# Fitting a minibinder to a PRC-barrel protein

The target is a PRC-barrel domain-containing protein from Novosphingobium sp. The site is a patch of strands and loops, with a little helix, that mixes hydrophobic and polar groups.

Target sequence: MPDTLDSCGTRDLIASDRVEGTVVFNAAGERLGSIQRFMVDRNSGKAHYAVMQFGGIMGLGNDYYPIPWELLVYQPNQGGYVVDITKEQLGCAPHYHVSTAPEYDRGYNERICSHYGLTYY

Starting minibinder, 68 residues: QTFAELVREAPPEVGVRNYSERTLDTADAVARLRVRRRGGNPYRGNFSAEDRAIVREVVRERLAAAQQ

This is the structural model for those sequences.
């Protein structure tokens, strides 16, 4: 498929060990943070969340924000991901400190999805 | 044909070449999200008529807003 080779010759796949550190932008093009990891469903192999490290203020927040995959798209032209979330959504979003990761149990997954107006299955 | 090329070929009453790359990249990203939400794949080149219509609509909206 020739068109899977966008401007940098990238296929429509990404190696899982290359996702950490990829920049995340909002829909207005402002840099928000970076990808820490993807949370992949063990059974289906599908990514369910991108965990964004949000560090708007230097030396402060090392908090992880799970972003539902439905709100995230890779933008080859910017070399990073774009999320369709507002400042208000982000300011109140479920998140956790890097040292205290929660279990992604049904209740937590439902909380994340509910926050973004999505349904957890 | 790549999705970025499709975005830059979107017509025309707005004049795509008159806009910054940042503005075009933003339109591109929004269009990719909408195409994927409708079941399309913005990373492959077999874009359907619906994909192309979504791209045209998004580009018109985003570039018109950028003139503000």
């Amino acid at each position: 498929m020739p068109d899977t080779l966008d401007s940098c010759g990238t296929r429509d796949l990404i190696a899982s060990d290359r996702v950490e550190g990829t920049v995340v932008f909002n829909a207005a093009g402002e840099r928000l943070g970076s990808i820490q990891r993807f949370m992949v469903d063990r059974n289906s192999g599908k990514a369910h969340y991108a965990v964004m490290q949000f560090g708007g203020i230097m030396g402060l927040g090392n908090d992880y924000y799970p972003i539902p995959w439905e709100l995230l798209v890779y933008q080859p032209n910017q070399g990073g991901y774009v999320v369709d979330i507002t400042k208000e959504q982000l300011g109140c979003a479920p998140h956790y400190h890097v040292s205290t990761a929660p279990e992604y149990d049904r209740g937590y997954n439902e909380r994340i999805c509910s926050h973004y107006g999505l349904t957890y299955y | 044909q790549t999705f970025a090329e499709l975005v830059r070929e979107a017509p025309p009453e707005v004049g795509v070449r008159n806009y910054s790359e940042r503005t075009l990249d933003t339109a591109d990203a929004v269009a990719r999200l909408r195409v994927r939400r409708r079941g399309g794949n913005p990373y492959r080149g077999n874009f359907s008529a619906e994909d192309r219509a979504i791209v045209r609509e998004v580009v018109r909206e985003r570039l018109a807003a950028a003139q503000q």

The binder meets this patch mainly through its second helix, which runs past the target's A27–G29 loop, polar Q75, N77 and Q78, and hydrophobic L71, L72, V73 and V82. Every structure and outcome here comes from a model, and none has been checked by experiment. Each mutant is made from, and compared with, the baseline: the best design so far.

## The contact face of helix 2

What does R8I+T26I+D28E do to the starting design?

Prediction: The modelled interface improves, and this mutant becomes the baseline. In helix 2, T26 touches only the target's A27, whereas the more hydrophobic I26 also reaches F25, G29 and V82. E28 gives up the aspartate's hydrogen bond to target Q75, and I8, in helix 1, makes no lasting contact. Binder R22 and D25 both pick up target Q78. The isoleucine's wider packing at 26 is a plausible cause, though the mutations are not tested separately.

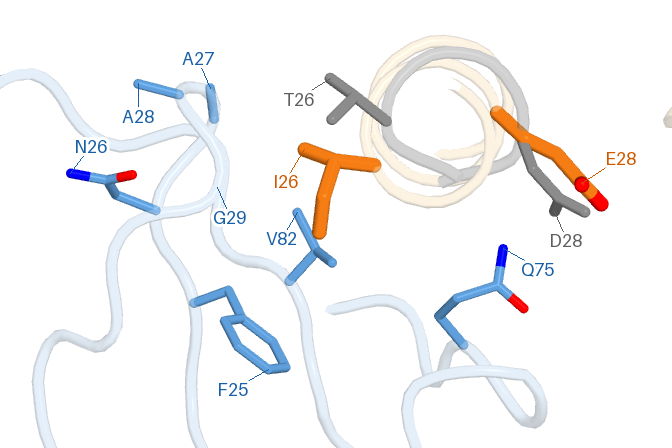
T26I and D28E, with old side chains in gray, new ones in orange and target residues, including F25, A27, Q75 and V82, in blue. Here and below, any dashes link polar atoms that lie close in one sampled model; the discussion ignores those that don't recur across predictions.

What about L33I, further along the helix?

Prediction: The modelled interaction gets much stronger, and I33 is carried forward. Both isomers lie against the target's L71, L72, V73, V83 and D84, but with isoleucine, binder R36 regains a hydrogen bond to the backbone of target W69. Branching closer to the backbone may seat the helix better.

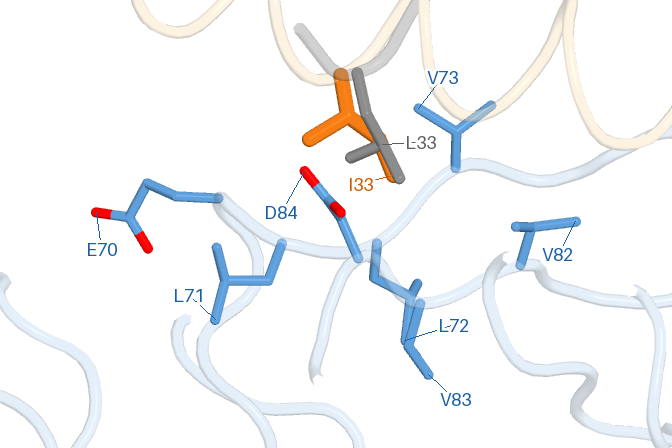
L33I beside target L71–V73 and V82–D84.

How does the charge reversal R37E fare?

Prediction: The mutant is far less likely to bind, by the model. R37 rests on the target's L71, and with glutamate the model cannot place the binder reliably. A shorter, negative side chain may lose that packing and repel the target's nearby E70.

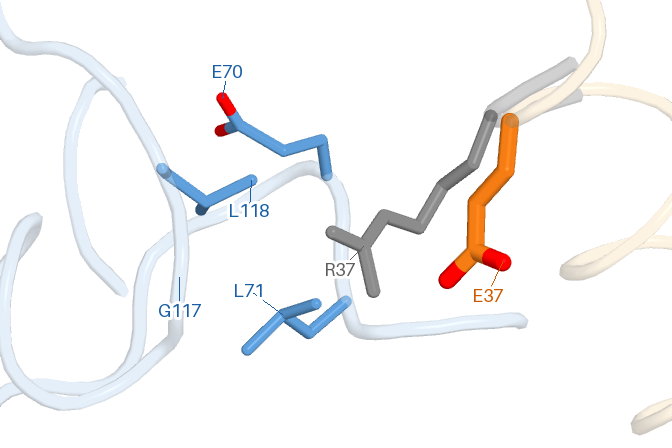
R37E near target E70, L71 and L118.

What happens with R22Y+E28L+R32T?

Prediction: The modelled interface deteriorates sharply. In the baseline, R22 hydrogen-bonds to the target's G29 backbone and Q78, E28 grazes Q75, and R32 lies on V73. The mutant has no dependable docked arrangement. Losing two long, cationic side chains could explain this, but no single mutation can be blamed.

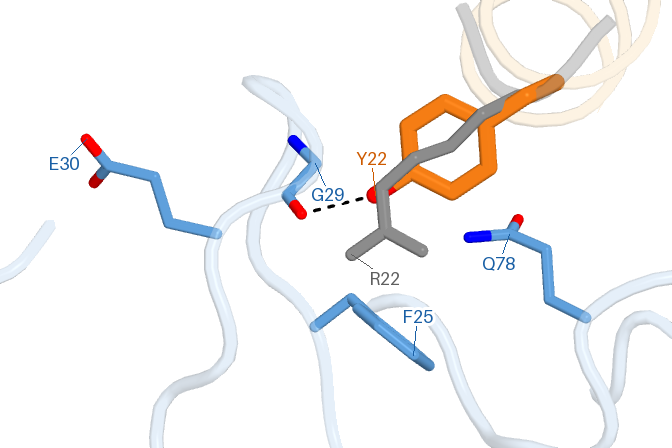
R22Y near target F25, G29, E30 and Q78.

## Around the target's amide cluster

What does swapping acid for amide, D25N, do?

Prediction: The modelled interaction gets much weaker. N25 keeps the packing and the backbone hydrogen bond to target Q75, but loses the aspartate's hydrogen bonds to target N77 and Q78. Binder R22 also loses its bond to Q78. A carboxylate, accepting through both oxygens, probably suits these amide donors better.

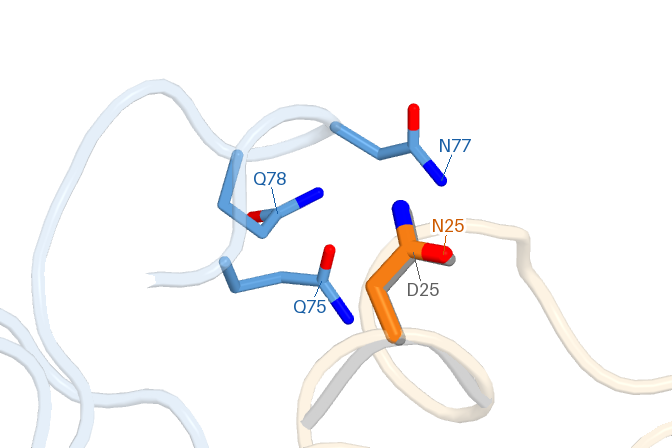
D25N facing target Q75, N77 and Q78.

How does D25G+E28T+R62H compare?

Prediction: Binding becomes far less likely, by the model. Glycine has no side chain for the target's N77 and Q78, T28 loses a faint contact with Q75, and binder I26 slips off target V82. In helix 3, H62 forms a hydrogen bond to the target's A27 backbone, apparently too little to compensate.

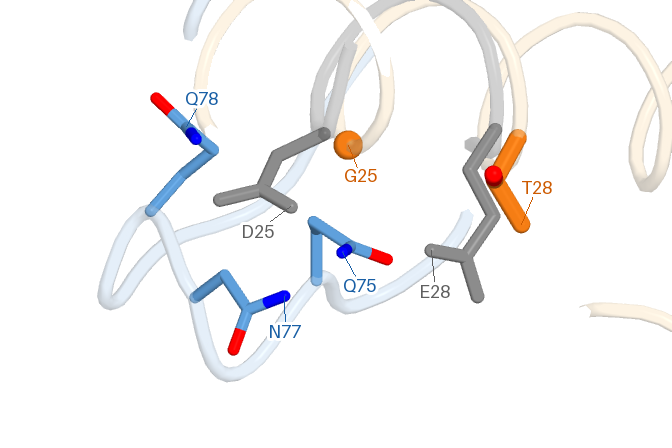
D25G and E28T beside target Q75, N77 and Q78.

## Helix 3 and the hydrophobic patch

What is the effect of L63I, in helix 3?

Prediction: The modelled interface improves, and I63 joins the baseline. Neither side chain holds a contact with the target. Elsewhere, binder R22 shifts its packing from target F25 to G29, binder A29 gains V73, and binder R36 gains E70. The benefit may be indirect, perhaps through how the binder's helices settle together.

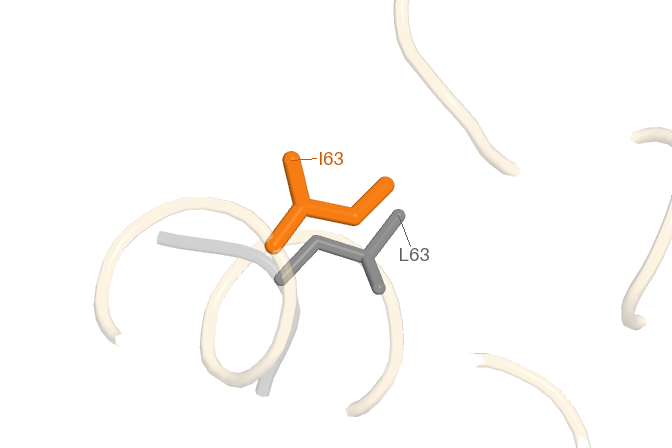
L63I, with no target residue close enough to draw.

What does I33L do on this baseline?

Prediction: A large deterioration of the modelled interface follows. Leucine meets the same target residues as isoleucine, but binder R36 loses its bond to the target's W69 backbone, and binder R37 leaves L71. This mirrors L33I, suggesting that the shape at 33 positions the next helical turn.

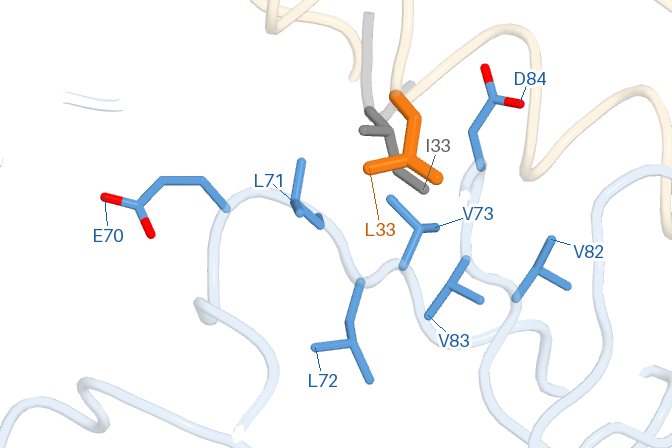
I33L against target L71–V73 and V82–D84.

What comes of D25Y+I26F+I33M?

Prediction: By the model, this mutant is much less likely to bind, and no convincing complex emerges. It removes the carboxylate that bonds to target N77 and Q78, along with the isoleucines covering the target's A27 loop and L71–V73. Crowding by the new rings is plausible, but the effects are entangled.

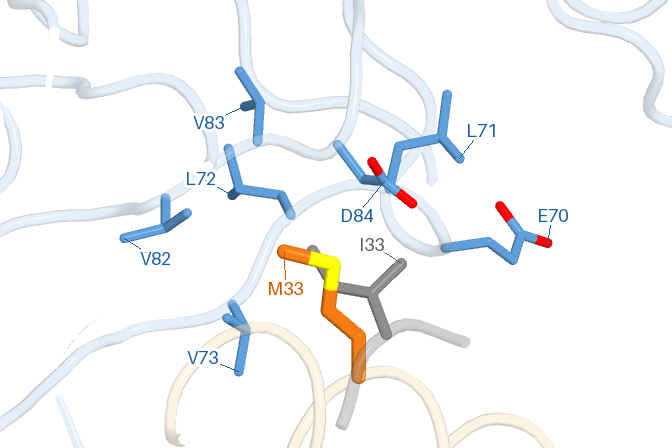
I33M beside target L71–V73 and V82–D84.

How about R37S?

Prediction: The modelled interaction weakens greatly. Arginine packs against the target's L71, while serine makes no lasting contact. Since neutral serine suffers as well as glutamate, repulsion is unlikely to be the whole story at 37. Reach, positive charge or both seem to matter.

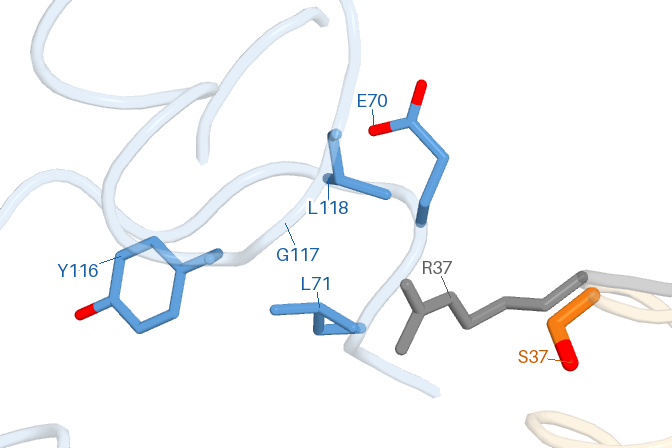
R37S near target E70, L71 and Y116–L118.

## Loops on both sides of the interface

What does N41D+N46D+A64R, in a binder loop and helix 3, do?

Prediction: The modelled interface deteriorates severely, leaving the binder's placement uncertain. None of the original residues touches the target consistently, so the contacts do not explain this result.

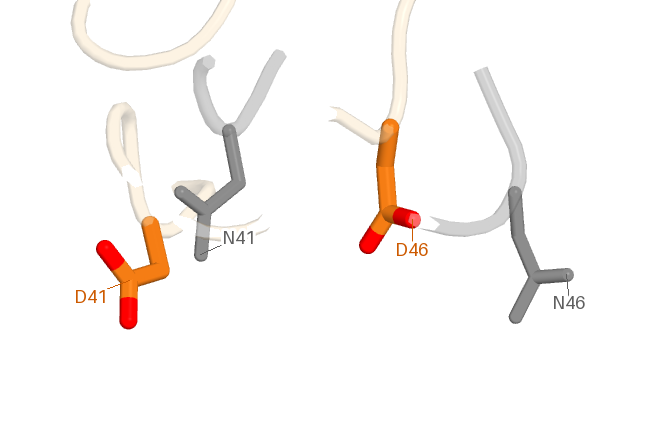
N41D and N46D laid onto the baseline's pose, with no target residue near enough to draw.

What follows from I26V, one carbon shorter?

Prediction: The modelled interaction is much weaker. Valine keeps the target's A27 and G29 and touches Q78, but no longer reaches V82. Binder R22 and R62 also lose packing against the target's loop. Isoleucine's extra carbon seems to bridge that loop and the neighbouring strand.

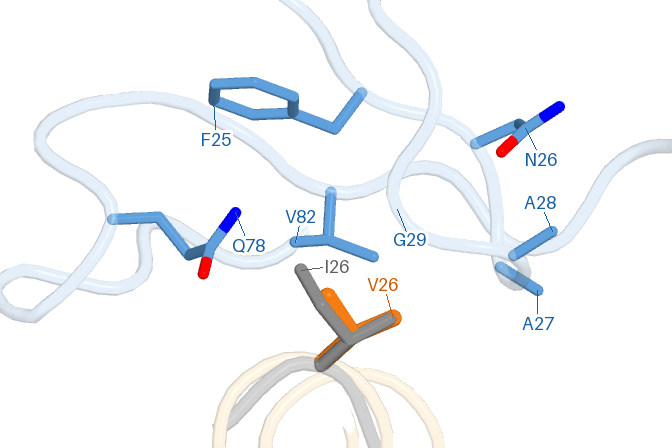
I26V among target A27, G29, Q78 and V82.

How does R34V, in helix 2, perform?

Prediction: It is far less likely to bind, by the model. R34 forms a salt bridge with D84 in a target loop, which valine cannot do, and the mutant finds no reliable docking position. The charge pair probably helps anchor the helix.

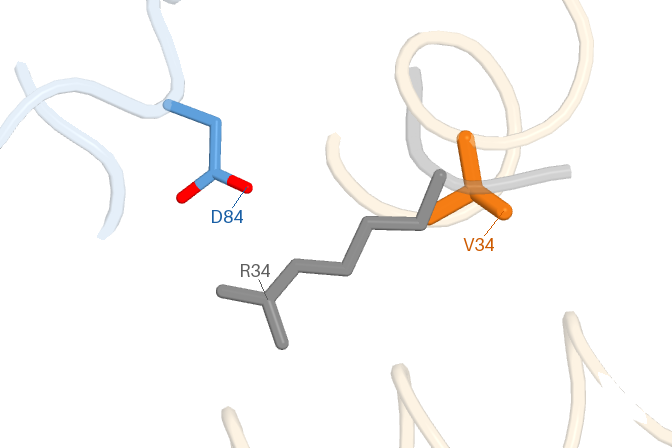
R34V next to target D84.

What about R22K+R37F+R62H?

Prediction: The modelled interface gets far worse. K22 keeps the hydrogen bond to the target's G29 backbone but not to Q78, and H62 touches target A27 without arginine's bond to its backbone. Binder E28 loses a bond to target Q75 that this baseline has. F37 adds target L118 to its L71 contact, so the extra packing apparently fails to offset the polar losses.

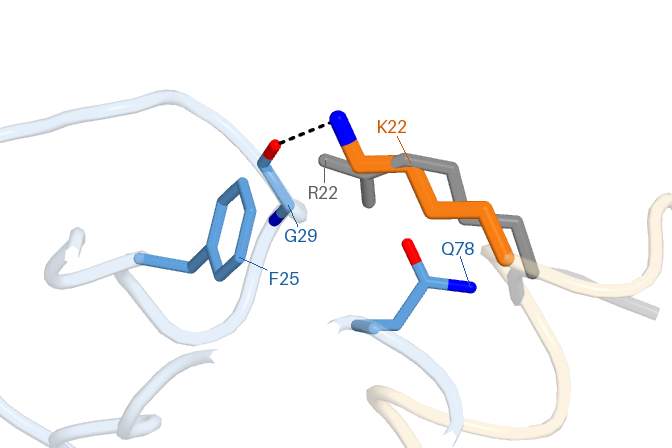
R22K beside target F25, G29 and Q78.

What does adding a charge with V30K do?

Prediction: The modelled interaction becomes much weaker. Like valine, K30 touches the target's A27, and it adds a salt bridge to D84. However, the binder shifts, and its R22 trades bonds with target G29 and Q78 for one with the A28 backbone. The new ion pair may pull the helix out of a better position.

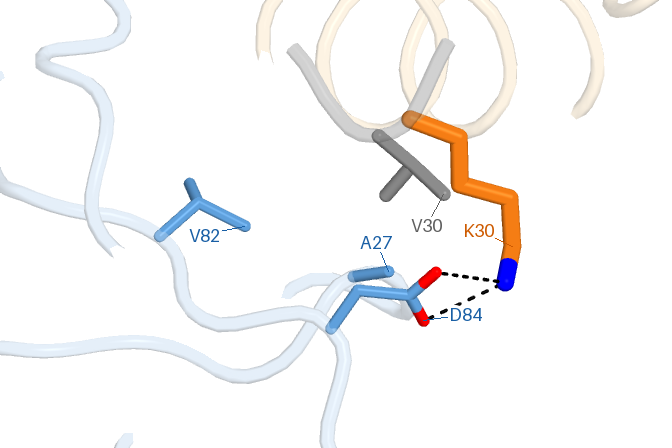
V30K near target A27, V82 and D84.

## Where helix 2 crosses the strands

What is the effect of A29L?

Prediction: The likelihood of binding falls steeply, by the model. The alanine's methyl sits against the target's V73 and V82, and with leucine no trustworthy complex forms. There is probably too little room for the larger side chain.

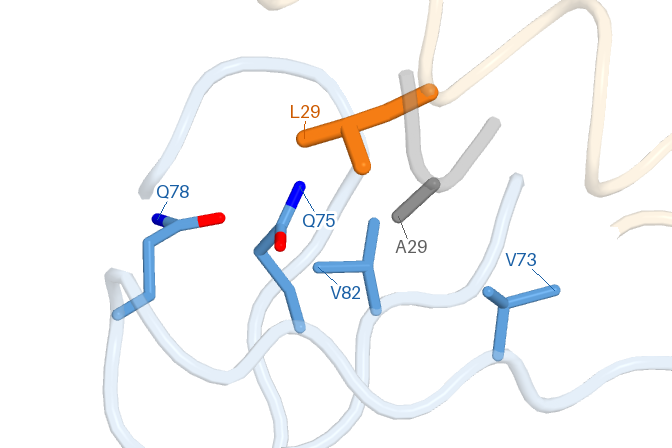
A29L facing target V73, Q75, Q78 and V82.

How does D25E+R32K+Y43E turn out?

Prediction: The modelled interface deteriorates greatly, with no settled binding mode. In the baseline, D25 bonds to the target's amide cluster, R32 lies on target V73, and the binder's loop residue Y43 only brushes it. Glutamate at 25 may carry the carboxylate too far out, though the other mutations could contribute.

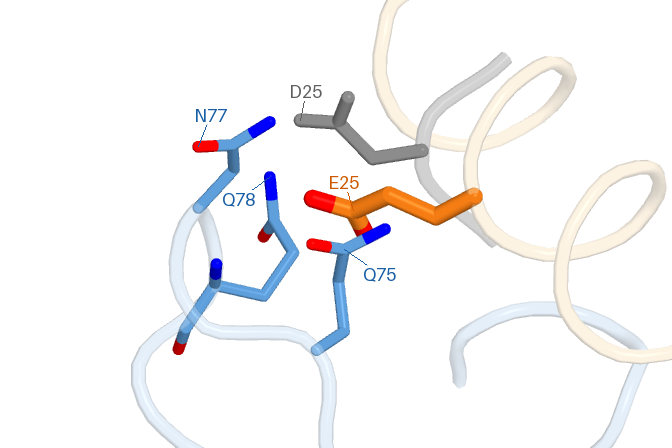
D25E laid onto the baseline's pose, beside target Q75, N77 and Q78.

What happens with R22Y+V30F+R32I?

Prediction: The mutant is much less likely to bind, by the model, which cannot dock it with confidence. It replaces the arginines that engage target G29, Q78 and V73, and puts a ring where valine meets target A27. Both mutants containing R22Y fare badly, but both also change R32, so the cause stays open.

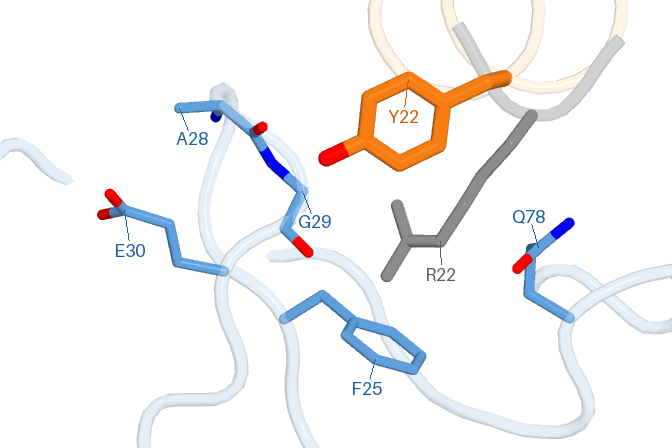
R22Y laid onto the baseline's pose, near target F25, G29 and Q78.

What does I33N do?

Prediction: The modelled interaction gets far weaker, and the binder has no well-defined position. Isoleucine covers the target's L71–V73, V83 and D84. An amide on this largely hydrophobic surface would probably shed water without finding good hydrogen-bond partners.

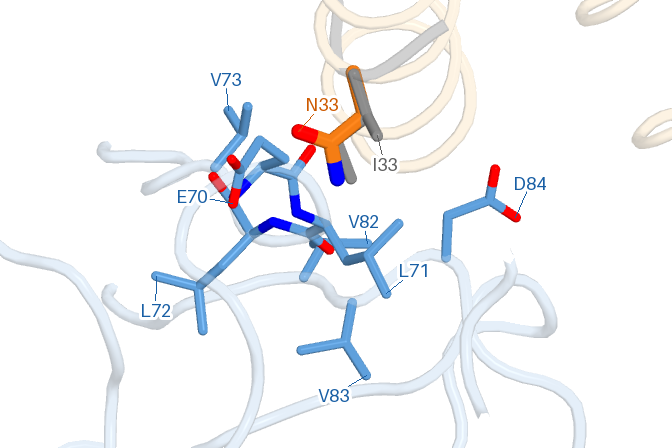
I33N against target L71–V73 and V82–D84.

## The assembled interface

The best design carries R8I+T26I+D28E+L33I+L63I. Its modelled interface is far better than the starting one and is predicted with confidence.

Final sequence: QTFAELVIEAPPEVGVRNYSERTLDIAEAVARIRVRRRGGNPYRGNFSAEDRAIVREVVRERIAAAQQ

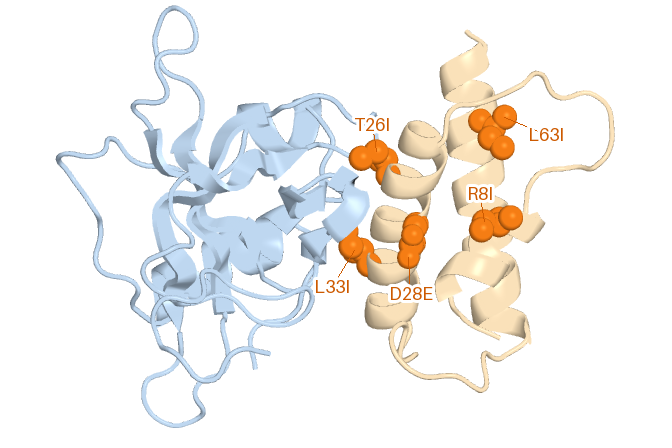
The final complex, with the target in pale blue, the binder in pale orange and side chains that differ from the start as orange spheres.

The predictions favor a helix with a closely fitted hydrophobic face. On the binder, that means isoleucine at 26 to span the target's A27 loop and V82, small alanine at 29 over V73 and V82, and isoleucine at 33 on the patch around L71–V73. At 30, valine is preferred to lysine.

Around that face, they favor aspartate at 25 for the target's N77 and Q78, arginine at 34 for D84, and arginine at 37 against L71. Binder R22, R36 and R62 hydrogen-bond to the target's backbone, while E28 bonds to target Q75 and R32 covers V73, though no mutant isolates these roles. Away from the target, isoleucine beats leucine at 63.

By the model, the things to avoid are bulk at 29, a shorter side chain at 26, leucine or a polar amide at 33, and loss of the aspartate at 25 or the arginines at 34 and 37.